# Shaping a nanobody against glycine cleavage system H protein

The target is glycine cleavage system H protein, a small lipoyl-bearing carrier that shuttles intermediates during glycine breakdown. The site is built mostly from β-strands, with neighbouring loops and a helical stretch, and it mixes hydrophobic side chains with acidic ones.

Target sequence: MSDIPGDLKFLKSHEWVRIEDNNRAIVGISDHAQNLLGDLVYVELPNIGDHLDAGTTAAVIESVKAASDIYSPVTGKVIEVNTTLSDKPETINEDPYGEGWIMVIEMQAPEEISDLLSPDDYTKVLESDEH

Starting nanobody: QVQLQESGGGLVQPGGSLRLSCAASGSVSNIIYMGWYRQDPGKGRELVALIVINGKTYYAGSVKGRFTISRDNAKNTVYLEMSSLKPEDTAVYYCNARVKIARGIFEDFWGQGTQVTVSS

Computed backbone of the complex, before any changes:
Amino acid sequence: MSDIPGDLKFLKSHEWVRIEDNNRAIVGISDHAQNLLGDLVYVELPNIGDHLDAGTTAAVIESVKAASDIYSPVTGKVIEVNTTLSDKPETINEDPYGEGWIMVIEMQAPEEISDLLSPDDYTKVLESDEH
Amino acid sequence: QVQLQESGGGLVQPGGSLRLSCAASGSVSNIIYMGWYRQDPGKGRELVALIVINGKTYYAGSVKGRFTISRDNAKNTVYLEMSSLKPEDTAVYYCNARVKIARGIFEDFWGQGTQVTVSS
């Protein structure tokens, strides 16, 4: 899948981030990531109010093929979680950039955004077969 | 700790049916899914069927339409109804439970296995 949304930032581990007003960062996994994992069976969401440091595990997803940690792209507090994923984890497979969002973080260090991959840089990651 | 006890294996003719049972005991409230794997001699275990705590089921392509996994939550017991059995279904069948032991930390528990033999 070569369809990389231009308004997102990325981690090498295939998380995407949409930066919004009021220091809100919406986080999910890329279409490439959900394809690698296959059918999702379980999502362990963070708790609202949790503090996350950039690069640490925020959520865990399980598929029929593998388990994967979901890393926080930014330092901040979890203010929303997608509770639909508790009942319908396959929403991530069906709409990874839309309804498949996982969490919203209120950023405490917005300067960290400069450390994230642009869509062009993420495309280079996909071309090198790295995750 | 979770302990798993399988039953229901045996010898059956091609086209026949068997029902496997797996009763879970111990720290069962932390199970996130249970399933069945099978293993031919000299090969690794392959997934047969899986049932998530929310009731969603998944099947290997080779058994889809012939096998049905189900769960009795009151008894913490998972069943595998096997029908239209073929010689290639011959294997040791293992019950598996995936358990959340701490935040972000999971562990697999396995039964001792039950032999299913499909032979005329």
């Amino acid at each position: 899948m070569s369809d990389i949304p231009g308004d997102l930032k990325f981690l090498k581990s295939h998380e995407w981030v949409r930066i919004e007003d009021n220091n809100r960062a919406i986080v999910g996994i890329s279409d490439h990531a959900q394809n690698l994992l296959g059918d999702l069976v379980y999502v362990e969401l963070p708790n609202i109010g949790d503090h996350l440091d950039a690069g640490t595990t925020a959520a865990v997803i399980e598929s029929v093929k593998a388990a994967s940690d979901i890393y926080s792209p930014v330092t901040g507090k979890v203010i929303e979680v997608n509770t639909t994923l508790s009942d319908k984890p396959e929403t991530i497979n069906e709409d990874p950039y839309g309804e498949g969002w996982i969490m919203v973080i209120e950023m405490q260090a917005p300067e960290e955004i400069s450390d994230l991959l642009s869509p062009d840089d993420y495309t280079k990651v996909l071309e090198s077969d790295e995750h | 700790q979770v302990q798993l006890q399988e039953s229901g294996g045996g010898l059956v003719q091609p086209g026949g049916s068997l029902r496997l049972s797996c009763a879970a005991s111990g720290s069962v409230s932390n199970i996130i899914y249970m399933g069945w794997y099978r293993q031919d001699p000299g090969k690794g275990r392959e997934l047969v069927a899986l049932i998530v705590i929310n009731g969603k089921t998944y099947y290997a392509g080779s058994v889809k339409g012939r096998f049905t996994i189900s769960r009795d939550n009151a008894k913490n017991t998972v069943y595998l109804e096997m029908s239209s059995l073929k010689p290639e279904d011959t294997a040791v069948y293992y019950c598996n439970a995936r358990v959340k032991i701490a935040r972000g930390i999971f562990e697999d528990f396995w039964g001792q296995g039950t032999q299913v033999t499909v032979s005329s």

Nothing here is measured in a lab: structures and outcomes alike are computed predictions. Numbering runs sequentially along each chain, without an antibody numbering scheme.

At the start, all three binding loops (CDRs) reach the target. Binder Tyr33, Val52 and Tyr58 gather around target Val41, while binder Ile32 and Phe106 lean on target Tyr42. Binder Lys56, Arg98, Lys100 and Arg103 form salt bridges with target Glu90, Glu62, Glu44 and Asp50, respectively. Each variant is made from, and compared with, the best design so far, called the parent.

## CDR3 and its partners on the target's strands

Which direction does predicted binding move with Val52→Pro/Phe106→Tyr?

Result: Sharply upward, and this variant becomes the parent. In CDR2, proline takes over valine's contact with target Val41. In CDR3, the ring at 106 still rests against target Tyr42 and Val60, and it now hydrogen-bonds to target Glu44, a natural partner for a tyrosine hydroxyl.

Elsewhere, binder Leu50 reaches target Val41, and binder Asn54 moves its hydrogen bond from the backbone of target Asp87 to that of Ser86. Binder Lys56 loses its salt bridge, and binder Tyr58 its bond to the backbone of target Leu40. The new hydroxyl and a stiffer CDR2 are both plausible causes of the gain, but they arrive together.

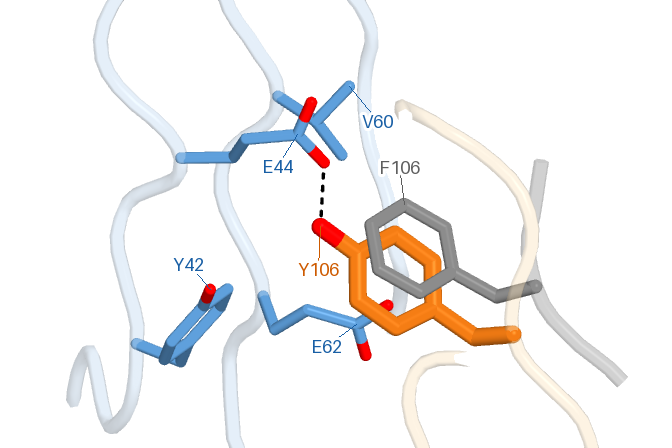
Phe106→Tyr, with the old side chain in gray, the new one in orange, and target Tyr42, Glu44, Val60 and Glu62 in blue. Here and below, any dashes link polar atoms that lie close in one sampled model; a bond that most other predictions lack is treated as absent in the text.

Where does the Gly104→Tyr variant land relative to the parent?

Result: Above it in predicted binding, so the mutation is carried forward. Glycine at this CDR3 position offers only a backbone hydrogen bond to target Glu44. Tyrosine keeps that bond, spreads across target Glu44, Thr57, Ala58, Ala59 and Val60, and hydrogen-bonds to the backbone of Ala58. The small side chains in this patch probably leave room for a broad, flat ring.

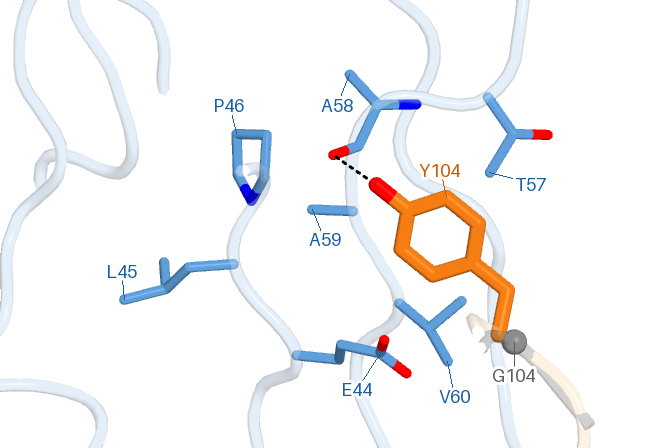
Gly104→Tyr beside target Glu44, Thr57, Ala58, Ala59 and Val60.

How does Arg103→Pro/Tyr106→Phe fare against the target compared with the parent?

Result: It is predicted to fare worse, and the parent stays. Proline gives up the CDR3 salt bridge to target Asp50 and only grazes target Glu44. Phenylalanine contacts target Tyr42, Val60 and Glu62 but has no hydroxyl to offer Glu44. Each mutation removes a polar link to an acidic residue, so either or both could be responsible.

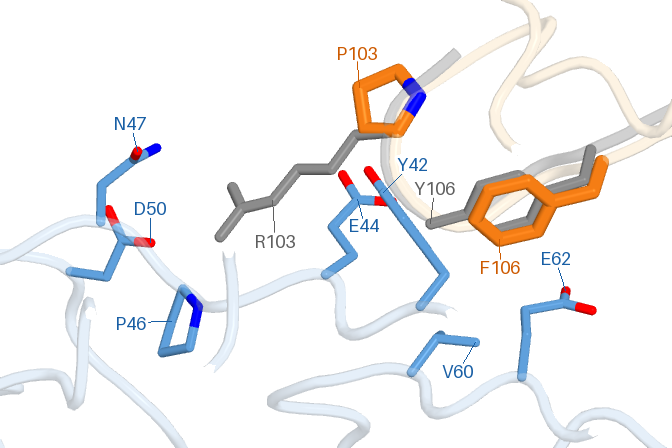
Arg103→Pro/Tyr106→Phe with target Tyr42, Glu44, Asp50, Val60 and Glu62.

True or false: Ile32→Val/Tyr104→Phe would cost the nanobody some of its binding.

Result: False; predicted binding stays about the same, and the parent is kept. In CDR1, the shorter valine holds on to target Tyr42 but loses the contact that the parent's isoleucine makes with target Glu62, which binder Tyr33 now engages. Binder Phe104 covers the same patch as tyrosine without the hydrogen bond to target Ala58. This suggests that the ring matters more than its hydroxyl, although the two mutations could offset each other.

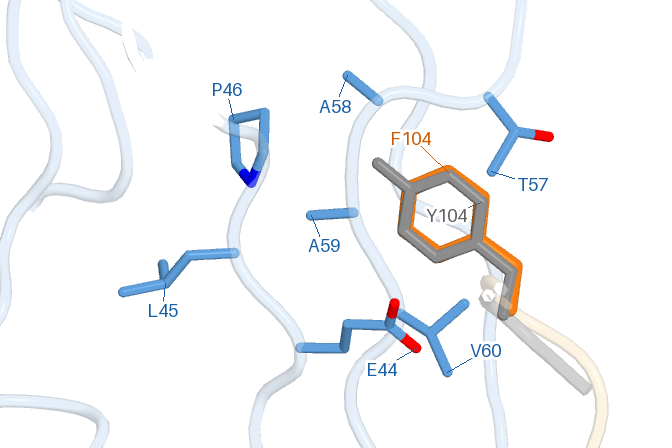
Tyr104→Phe beside target Glu44 and the stretch from Thr57 to Val60.

Would Tyr58→His/Tyr104→Leu hurt how this nanobody sticks to the target?

Result: Yes, it is predicted to hurt, and neither mutation is kept. In CDR2, histidine preserves the contacts with target Asp39 and Val64, adds a hydrogen bond to Asp39 and reaches target Val41. Binder Leu104 still touches target Glu44, Ala59 and Val60 but lets go of Thr57 and Ala58. The contacts point toward position 104 as the cause, though this pair cannot establish that.

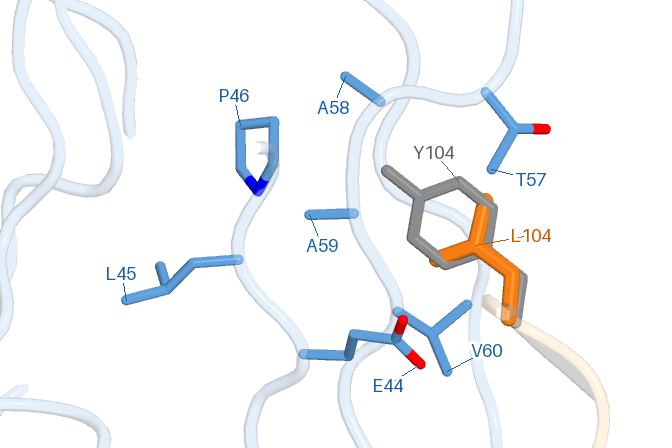
Tyr104→Leu, from the double mutant, with target Glu44, Thr57, Ala58, Ala59 and Val60.

Which way does predicted binding move with Tyr104→Leu alone?

Result: Downward, so tyrosine stays. This time leucine does reach target Thr57, but it again neither touches nor hydrogen-bonds to target Ala58. The mutation is therefore enough to cause a predicted loss without any change at binder position 58. Since phenylalanine appears tolerated, the likely reason is shape: a branched side chain covers this patch less fully than an aromatic ring.

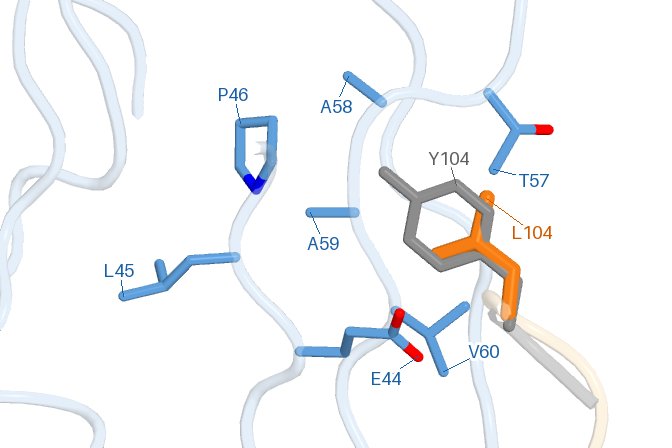
The single mutation Tyr104→Leu with target Glu44 to Pro46 and Thr57 to Val60.

## Around target Val41, Tyr42 and the acidic residues

Where does Ile32→Leu/Leu50→Gln land relative to the parent?

Result: Far below it in the prediction, and it is set aside. In the parent, binder Ile32 rests on target Tyr42 and Glu62, and Leu50 of CDR2 rests on target Val41. The variant cannot be placed reliably on the target, so its contacts are unknown. A polar glutamine may suit the valine poorly, and leucine's different branching may fit badly at position 32.

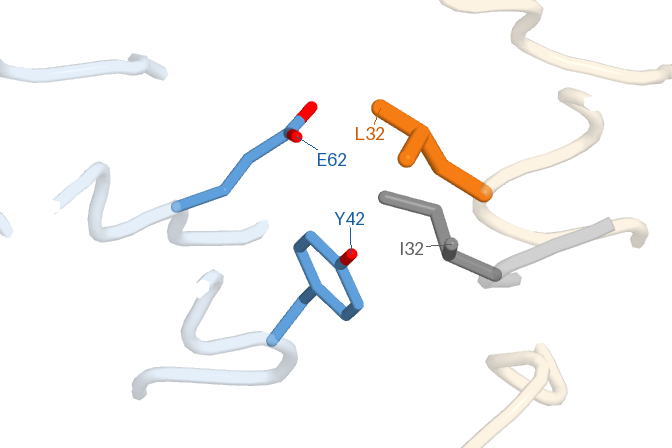
Ile32→Leu near target Tyr42 and Glu62.

How, briefly, does Tyr33→Arg fare compared with the parent?

Result: It is predicted to fare about equally, and the parent is unchanged. This CDR1 residue trades its packing against target Val41 for a salt bridge with target Glu62 and a hydrogen bond to the backbone of target Ser63. Among other shifts, binder Leu47 and Leu50 lose touch with target Val64 and Val41, while binder Tyr58 picks up Val41. The polar gains seem to balance the lost packing.

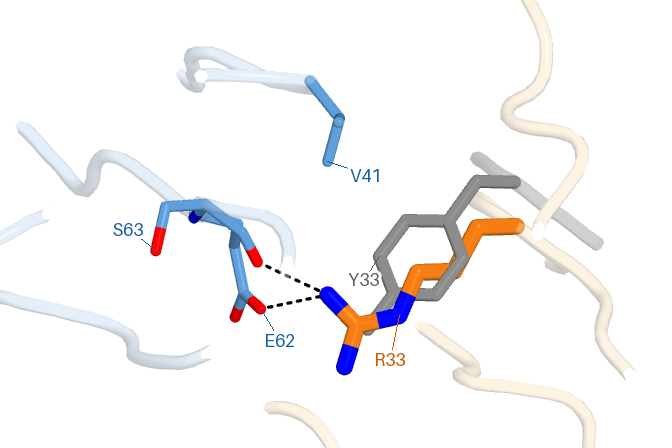
Tyr33→Arg with target Val41, Glu62 and Ser63.

True or false: Tyr58→Glu/Tyr104→Gly would cost the nanobody some of its binding.

Result: True; the predicted loss is large, and both tyrosines stay. No dependable bound arrangement emerges, so any explanation rests on the parent. Glycine removes the ring that covers target Thr57 to Val60. Glutamate replaces a ring lying against target Asp39 and Val64 with a negative charge, which the aspartate would probably repel.

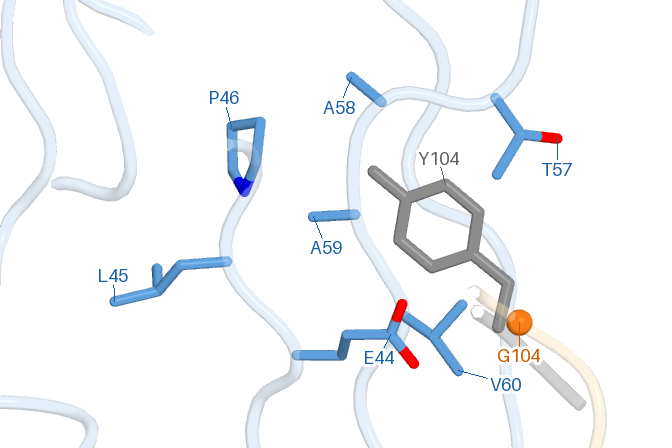
Tyr104→Gly beside target Glu44, Thr57, Ala58, Ala59 and Val60.

Would Tyr33→Asp/Arg103→Gln weaken the nanobody's hold on the target?

Result: Yes, it is predicted to weaken it greatly, and the variant is dropped. How it would sit on the target is uncertain. Aspartate removes the ring next to target Val41 and brings a negative charge near target Glu62, while neutral glutamine cannot form arginine's salt bridge with target Asp50. Given that position 33 accepts both tyrosine and arginine, a reasonable inference is that this acidic surface disfavors a more negative binder.

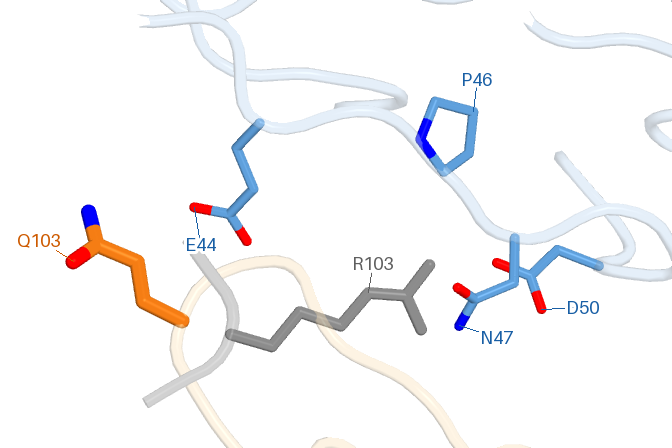
Arg103→Gln with target Glu44, Pro46, Asn47 and Asp50.

## In and beside the contact surface of the loops

In which direction does predicted binding move with Met34→Thr/Ile105→Gln?

Result: Upward, and both mutations pass into the new parent. Neither position 34 in CDR1 nor position 105 in CDR3 makes a lasting contact with the target, before or after. The differences appear in CDR2, where binder Lys56 regains its salt bridge with target Glu90. Binder Asn54 returns its hydrogen bond from the backbone of target Ser86 to that of Asp87, and binder Gly55 loses its backbone bond to the same aspartate. An indirect effect on loop shape is possible, but the contacts do not clearly explain the gain.

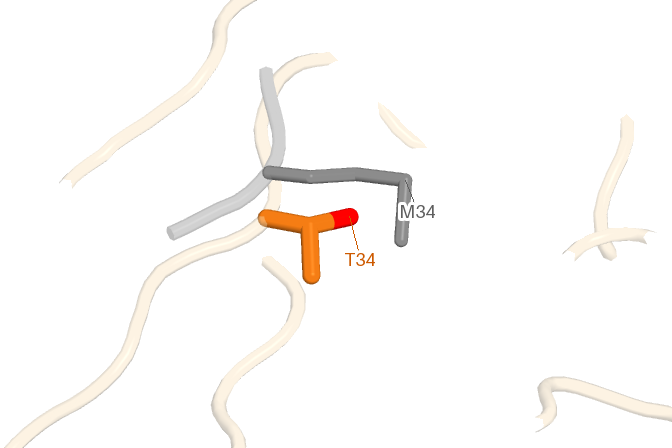
Met34→Thr, with no target residue close enough to be drawn.

Where does Leu50→Tyr/Tyr106→Phe land relative to this parent?

Result: Far below it in predicted binding, so it is not adopted. Binder Tyr50 keeps leucine's contact with target Val41 and adds target Val64. Binder Phe106 again gives up the hydrogen bond to target Glu44 and touches target Glu62. Both variants that restore this phenylalanine do worse, which hints that the hydroxyl matters, though neither isolates it. The bulk at position 50 may also be awkward despite the added contact.

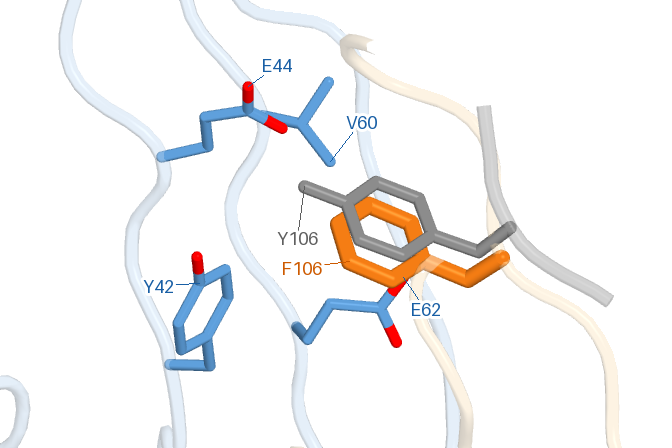
Tyr106→Phe among target Tyr42, Glu44, Val60 and Glu62.

In short, how does Ile32→Ser/Tyr106→Pro fare compared with the parent?

Result: It is predicted to fare much worse, and the parent stands. The prediction settles on no trustworthy placement. In the parent, both binder residues press against target Tyr42, and Tyr106 also engages target Val60 and Glu44. A small, polar serine and a proline would probably leave much of that surface uncovered, and proline may also distort CDR3.

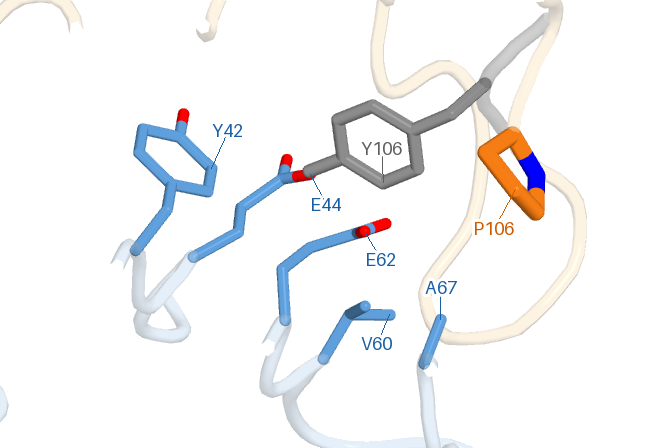
Tyr106→Pro, with the variant overlaid on the parent's pose, near target Tyr42, Glu44, Val60, Glu62 and Ala67.

True or false: Arg98→Met/Tyr104→Asn would cost the nanobody some of its binding.

Result: True; predicted binding falls steeply, and neither CDR3 mutation is kept. Here too, the modelled complex is too uncertain to read contacts from. Methionine lacks the charge that pairs arginine with target Glu62, and asparagine lacks the ring that lies across target Thr57 to Val60. Either loss could contribute.

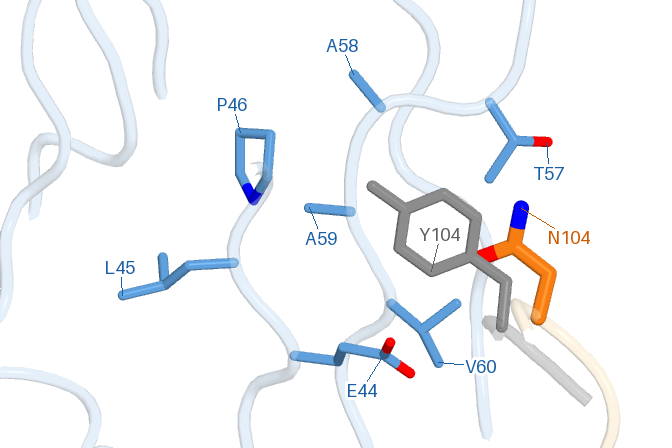
Tyr104→Asn, with the variant overlaid on the parent's pose, near target Glu44 and Thr57 to Val60.

Would Ile32→Phe hurt how the nanobody sticks to the target?

Result: Yes, it is predicted to hurt badly, so isoleucine stays. Phenylalanine still meets target Tyr42 but loses target Glu62, against which binder Arg98 now packs. Binder Lys100 also stops packing against target Glu44. These modest shifts do not fully explain so large a drop. As valine appears tolerated here and the leucine and serine double mutants fare poorly, the position may need a compact, β-branched hydrophobic side chain.

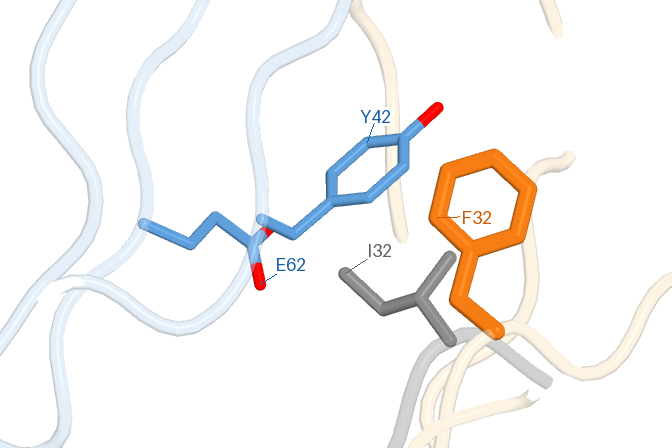
Ile32→Phe next to target Tyr42 and Glu62.

## The whole interface

The best design overall carries Met34→Thr/Val52→Pro/Gly104→Tyr/Ile105→Gln/Phe106→Tyr. It is predicted to bind far better than the starting nanobody, and its interface is modelled with confidence.

Final sequence: QVQLQESGGGLVQPGGSLRLSCAASGSVSNIIYTGWYRQDPGKGRELVALIPINGKTYYAGSVKGRFTISRDNAKNTVYLEMSSLKPEDTAVYYCNARVKIARYQYEDFWGQGTQVTVSS

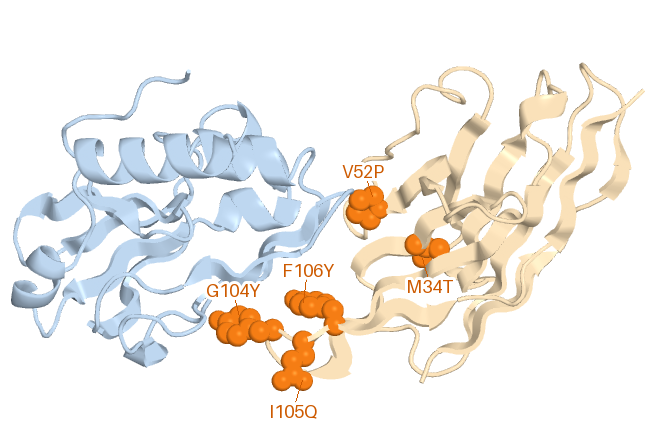
The final complex, with the target in pale blue, the binder in pale orange and the side chains that differ from the start as orange spheres.

The predictions favor aromatic rings in CDR3 laid against the target's strands. The clearest case is binder position 104, where tyrosine beats glycine and leucine, and phenylalanine appears to serve about as well. At binder position 106 they lean toward tyrosine, which covers target Tyr42 and Val60 while hydrogen-bonding to Glu44, though that evidence comes only from paired mutations.

Around target Val41, Tyr42 and Val64, the favored binder packs compact Ile32, Leu50 and Pro52 alongside Tyr58 and Tyr33, with arginine an even trade at 33. It also keeps positive Lys56, Arg98, Lys100 and Arg103 opposite target Glu90, Glu62, Glu44 and Asp50. Binder Thr34 and Gln105 are favored as a pair, apparently indirectly.

The predictions argue most directly against a bulky ring at binder position 32 and against giving up the ring at 104. With less certainty, because the mutations come in pairs, they also disfavor glutamine or tyrosine at 50, proline at 106, acidic residues at 33 or 58, and removing the arginines that face this acidic target.